# Mutating a minibinder against a RimI-like acetylase

The target is a bacterial ribosomal protein S18 acetylase RimI-like enzyme.

Target sequence: MQALTIRHVDPDDLTACHTIEARCFPPSEAAWTSSLRNRIENYPEGFLVAELDGRVVGQVNSGSTDKDDITDEEFKQLIGHEPDGRYMVIFSLSVHPDYRNRGIADRLMTDFIKQARKMGKDAVKLLCKEDLIPFYARHGFEHEGLSQSTHGGAAWHAMTLHLSD

Starting binder: MTAEEIFQELSEMLKTLEKYKDDPKEYEMAKEAAISFFNFIKEQGFLGKFSKRRIESLKEKAKDFEDIKKYVKELEQ

Predicted starting complex, target first:
Amino acid sequence: MQALTIRHVDPDDLTACHTIEARCFPPSEAAWTSSLRNRIENYPEGFLVAELDGRVVGQVNSGSTDKDDITDEEFKQLIGHEPDGRYMVIFSLSVHPDYRNRGIADRLMTDFIKQARKMGKDAVKLLCKEDLIPFYARHGFEHEGLSQSTHGGAAWHAMTLHLSD
Amino acid sequence: MTAEEIFQELSEMLKTLEKYKDDPKEYEMAKEAAISFFNFIKEQGFLGKFSKRRIESLKEKAKDFEDIKKYVKELEQ
């Protein structure tokens, strides 16, 4: 018995969010505790968590900018973050490994896009690995090509969802 | 990345193990993440880069986690 709830992050969610992040991404790519704390404290309106049976099982977090180039590593620390910026940029979307294949990532993405529209954003942008391109395409993102980012030593593809209305 | 930043992150990861010590599923997940991070900083050349005080702090935080103690000891090289 329990429905999945998507909600804005609380400061008490930090440990769960970081634990999920650290298990979903290698240490060279995963956000560190200080980065997640910064995002929780300074842009909670762009930070959603998925909760199932009182447990945080997934998260999506972001920054906002007017810049077209989203590859700046300092932006992941919210340097240059502008809450009223035109673009919402997803830094991380992750789901607890034991809770995969239950539609949680799709629910997080659906609700995040709804939040971005509510905030009046012109687009949602992100960088993802090649194998996730189909996932984001399913949510209406267009593949812009390989980006210049070498975050964590990996290749990253730029994806953009243009928001209508 | 600096030795100070790594020390702070390791401290947070060890605190997470303590927080989850009575939740076996979450504990195992947090333990695996910590071990992965220890191996990463070893690969990045940070063995022997921490002060005695920092090492003792990590040892104290890891004292009840047998599988983690050996990784903290490795940092002394």
């Amino acid at each position: 018995m329990q429905a999945l709830t998507i909600r804005h992050v609380d400061p008490d969610d930090l440990t769960a969010c970081h634990t999920i992040e650290a298990r979903c991404f290698p240490p060279s790519e995963a956000a560190w505790t200080s980065s997640l704390r910064n995002r929780i404290e300074n842009y909670p309106e762009g930070f959603l968590v998925a909760e199932l049976d009182g447990r945080v099982v997934g998260q999506v977090n972001s920054g906002s900018t007017d810049k077209d180039d989203i590859t700046d590593e300092e932006f992941k620390q919210l340097i240059g973050h502008e809450p009223d910026g035109r673009y919402m940029v997803i830094f991380s979307l992750s789901v607890h490994p034991d809770y995969r294949n239950r539609g949680i990532a799709d629910r997080l993405m659906t609700d995040f896009i709804k939040q971005a529209r509510k905030m009046g954003k012109d687009a949602v942008k992100l960088l993802c690995k090649e194998d996730l391109i189909p996932f984001y395409a399913r949510h209406g993102f267009e593949h812009e090509g390989l980006s210049q980012s070498t975050h964590g030593g990996a290749a990253w593809h730029a994806m953009t969802l243009h928001l209508s209305d | 990345m600096t030795a100070e930043e790594i020390f702070q992150e390791l401290s947070e990861m060890l605190k997470t193990l303590e927080k989850y010590k009575d939740d076996p599923k979450e504990y195992e997940m947090a333990k695996e993440a910590a071990i992965s991070f220890f191996n990463f900083i070893k690969e990045q050349g940070f063995l022997g880069k921490f002060s005695k005080r920092r090492i003792e702090s990590l040892k104290e935080k890891a004292k009840d986690f047998e599988d983690i103690k050996k990784y903290v000891k490795e940092l002394e090289q």

Every structure and binding outcome here is computed rather than measured.

## Step 1: A33S and F37L

Problem: How do A33S and F37L affect predicted recognition of the target?

Solution: Recognition looks essentially the same, and the starting binder remains the working design. Binder S33 gains a hydrogen bond to target A22's backbone but loses alanine's packing against target R23, as does neighbouring binder E32. Leucine, like phenylalanine, meets target W32. Gains and losses may cancel.

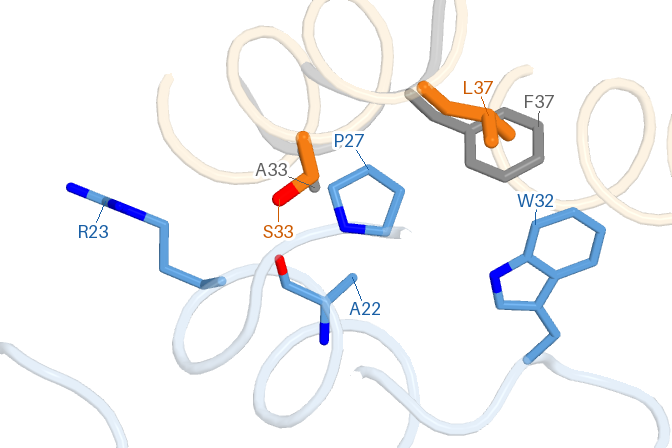
A33S and F37L near target A22, R23, P27 and W32, with old side chains gray, new ones orange and target residues blue. Only one of the repeated predictions is pictured each time, with dashes for its possible hydrogen bonds; the description keeps to bonds found in a majority of the models.

## Step 2: M29L

Problem: True or false: M29L lowers predicted binding.

Solution: True, sharply, so it is discarded. In the binder's second helix, M29 nestles among target T19, I20, R23, H96 and P97. Leucine keeps only R23 and H96, suggesting that this pocket needs methionine's long, flexible reach.

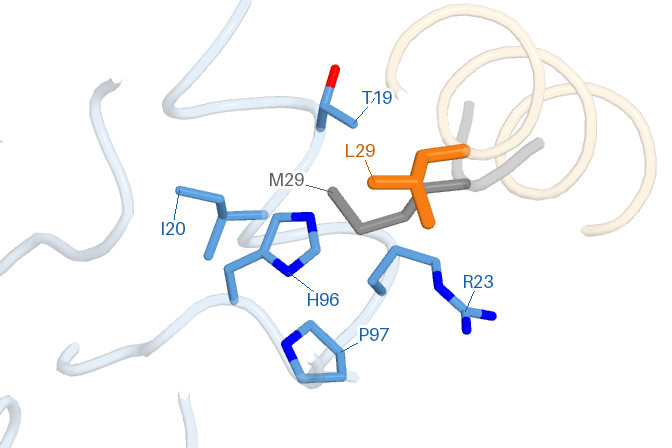
M29L with target T19, I20, R23, H96 and P97.

## Step 3: Y20R and S36F

Problem: Would you expect Y20R with S36F to loosen the binder's hold?

Solution: Yes, the predicted hold loosens greatly, and both are dropped. Binder Y20 originally rests on target T15 and T19, while S36 grazes target P27. The variant cannot be placed reliably, so neither the added charge nor the added bulk can be singled out.

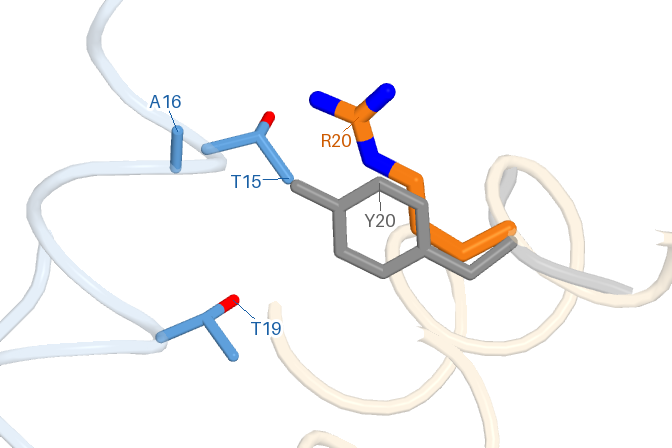
Y20R, overlaid on the earlier design's pose, with target T15, A16 and T19.

## Step 4: E12Q and M29Q

Problem: Is E12Q with M29Q a gain or a loss for predicted binding?

Solution: Seemingly a large loss, leaving the working design unchanged. Binder Q12 gives up target T33 and the R37 salt bridge for H18. Binder Q29 keeps target R23 and hydrogen-bonds to D98 but abandons the rest of the pocket. The binder shifts, losing target T15. A polar amide plausibly suits the pocket poorly, though both mutations may contribute.

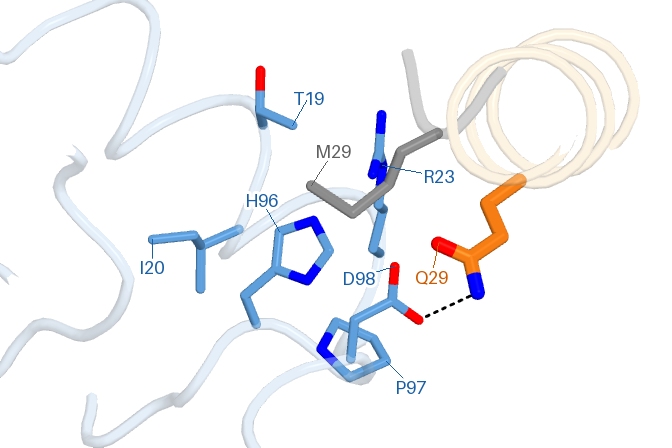
M29Q with target T19, I20, R23, H96, P97 and D98.

## Step 5: E9Q and Y20E

Problem: What do E9Q and Y20E do to predicted recognition?

Solution: Recognition suffers badly, and neither is kept. In the binder's first helix, Q9 preserves glutamate's hydrogen bonds to target H18 and T33, whereas E20 makes no lasting contact. Losing the tyrosine ring is a likely cause, but the missing charge at binder position 9 could also matter.

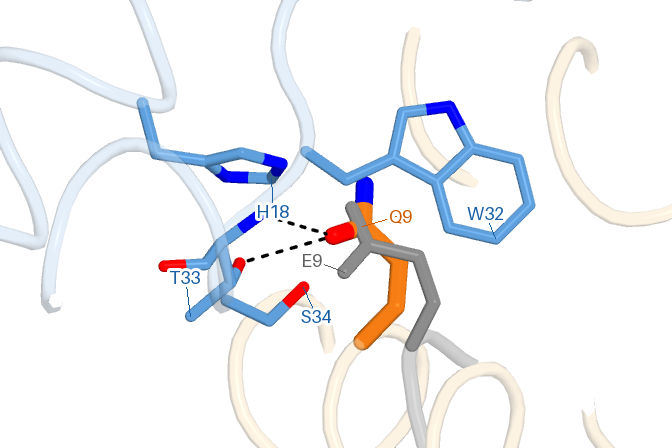
E9Q with target H18, W32, T33 and S34.

## Step 6: K19F and S36M

Problem: True or false: with K19F and S36M, predicted binding falls below the working design's.

Solution: False; it improves, and both join the working design. Binder F19 replaces lysine against target T15, and M36 packs against target P27, which serine only brushes. Both offer nonpolar surface that probably buries well, though their contributions cannot be separated.

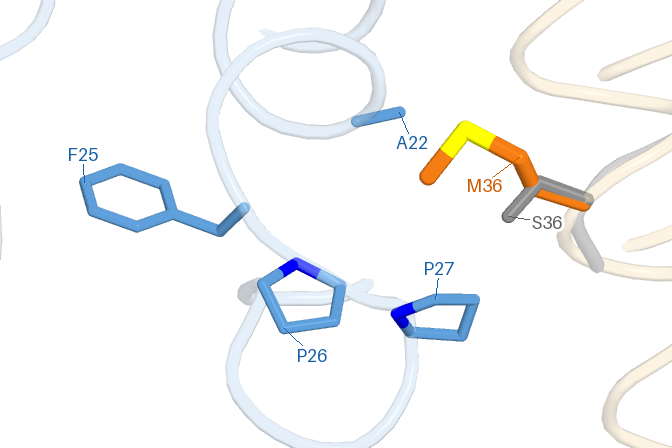
S36M with target A22, F25, P26 and P27.

## Step 7: E9Y and M36V

Problem: Should E9Y with M36V loosen the modelled hold?

Solution: Yes, drastically, so both are rejected. No dependable pose emerges. Tyrosine may disrupt binder E9's hydrogen bonds to target H18 and T33, and the shorter valine may miss target P27, but these remain guesses.

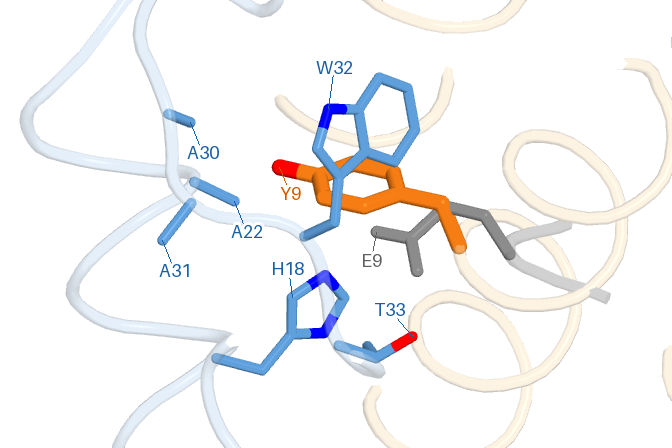
E9Y with target H18, A22, A30, A31, W32 and T33.

## Step 8: F40W

Problem: In your view, is F40W a gain or a loss for computed binding?

Solution: Seemingly a gain, and W40 enters the working design. Phenylalanine lies against target P27 and S28, while tryptophan spans P27 and W32. Its broader ring probably covers these loop residues better, even though binder M36 loses P27.

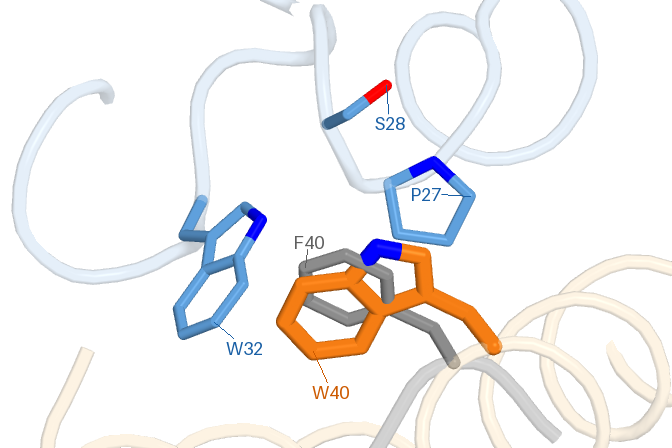
F40W with target P27, S28 and W32.

## Step 9: E5M and A30I

Problem: How does predicted recognition respond to E5M and A30I?

Solution: It suffers heavily, and the pair is dropped. Binder position 5 only skims target W32 either way. Binder I30 presses on target T19 and R23, where alanine scarcely reaches T19, while binder M29 loses target T19, I20 and P97. The branched newcomer appears to crowd methionine out, although it is not tested alone.

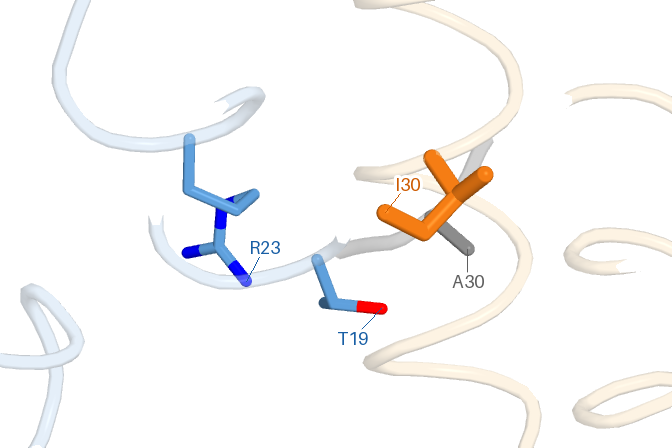
A30I with target T19 and R23.

## Step 10: M13F

Problem: True or false: M13F weakens predicted binding.

Solution: False; it stays about level, and the working design retains M13. Phenylalanine keeps methionine's contact with target H18 and adds A22. The site seems to accept a ring without rewarding it.

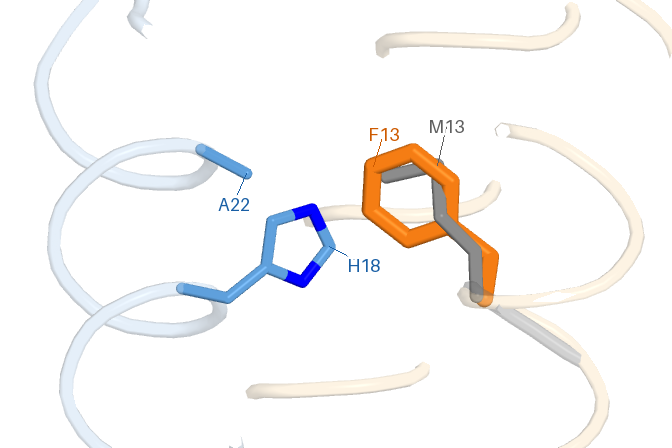
M13F with target H18 and A22.

## Step 11: F19D and Y20E

Problem: Would you expect F19D with Y20E to loosen the hold?

Solution: Yes, it loosens in the prediction, so both rings stay. Each normally packs against target T15, but binder D19 has no stable contact and E20 hardly reaches it. Binder E26 also loses its hydrogen bond to target H96. Carboxylates seem poor substitutes for aromatic surface here.

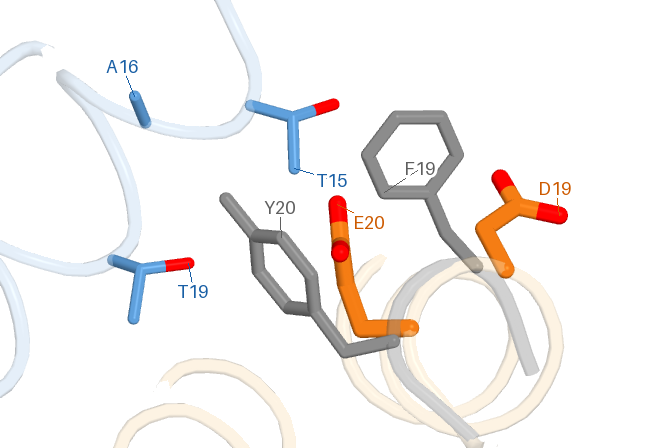
F19D and Y20E with target T15, A16 and T19.

## Step 12: Y20F

Problem: Is Y20F a gain or a loss for predicted binding?

Solution: Seemingly a loss, so Y20 stays. Both rings sit against target T15. Tyrosine's hydroxyl appears useful, but the contacts do not show why.

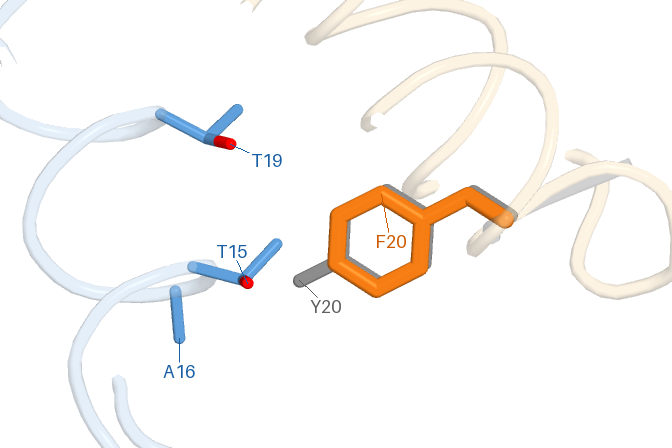
Y20F with target T15, A16 and T19.

## Step 13: F37W

Problem: What is the effect of F37W on modelled recognition?

Solution: Recognition suffers, and F37 is retained. Either ring meets target P27 and W32, and binder M36 and W40 even gain contacts. Tryptophan may be too bulky here, though the contacts leave the decline unexplained.

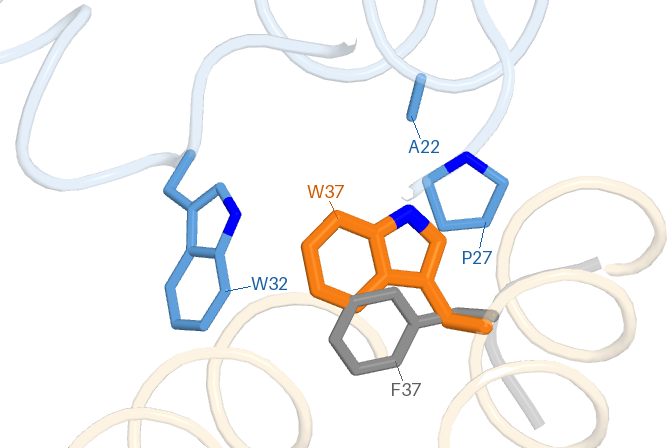
F37W with target A22, P27 and W32.

## Step 14: E12V and K25I

Problem: True or false: E12V with K25I reduces predicted binding.

Solution: False; it improves, and the working design takes both. Binder V12 stays against target T33 but forfeits the R37 salt bridge. Binder I25 packs on target R55, whereas lysine only skirts D98 and Y99, and binder M36 gains target R23. Nonpolar packing may outweigh the lost charge pair, but neither mutation can claim the credit alone.

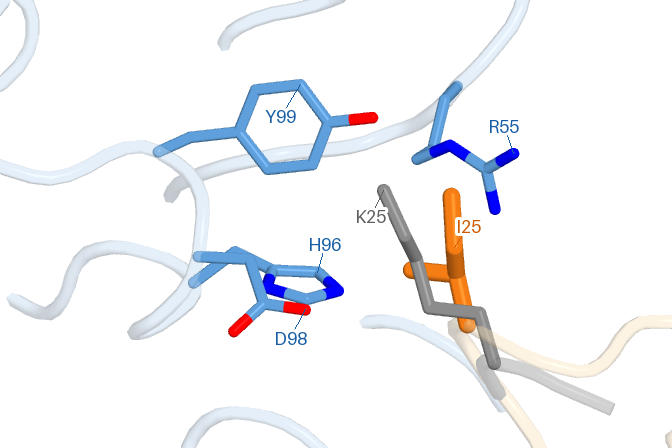
K25I with target R55, H96, D98 and Y99.

## Step 15: E26Y and E32Y

Problem: Do you expect E26Y with E32Y to loosen the hold?

Solution: No, the predicted hold is about the same, and the glutamates stay. The salt bridges to target R55 and R23 go, as does binder E26's hydrogen bond to target H96. Instead, binder Y26 packs on target A16, R55 and H96 and hydrogen-bonds to V56's backbone, while Y32 leans on R23. These contacts apparently compensate.

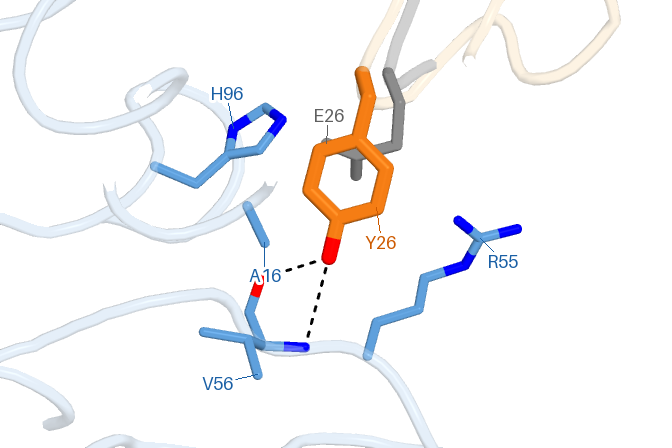
E26Y with target A16, R55, V56 and H96.

## What the target wants

The best design comes from step 14 and carries E12V, K19F, K25I, S36M and F40W. Its interface is confidently modelled, and its predicted binding far exceeds the starting binder's.

Final binder: MTAEEIFQELSVMLKTLEFYKDDPIEYEMAKEAAIMFFNWIKEQGFLGKFSKRRIESLKEKAKDFEDIKKYVKELEQ

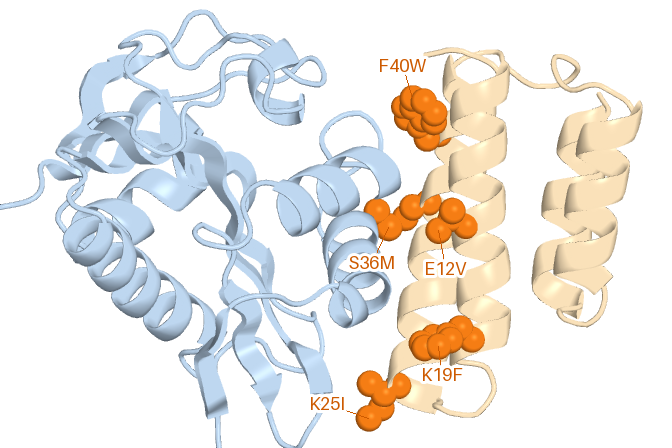
The final complex, with the target pale blue, the binder pale orange and mutated side chains as orange spheres.

The predictions favor a flexible methionine at binder position 29, filling the pocket of target T19, I20, R23, H96 and P97, probably with a small neighbour at 30. They favor aromatic cover elsewhere: binder F19 and Y20 on target T15, and binder F37 and W40 on target P27 and W32. Nonpolar V12, I25 and M36 also suit the binder, although they, like F19, are adopted only in pairs.

Binder E9 is worth keeping for its hydrogen bonds to target H18 and T33, though it is never changed alone. Binder E26 and E32 pair with target R55 and R23, but tyrosines at both fare similarly.

The predictions disfavor leucine at binder position 29, phenylalanine at 20 and tryptophan at 37. On the weaker evidence of paired mutations, they also disfavor charges at 20, aspartate at 19, glutamine at 29 and isoleucine at 30.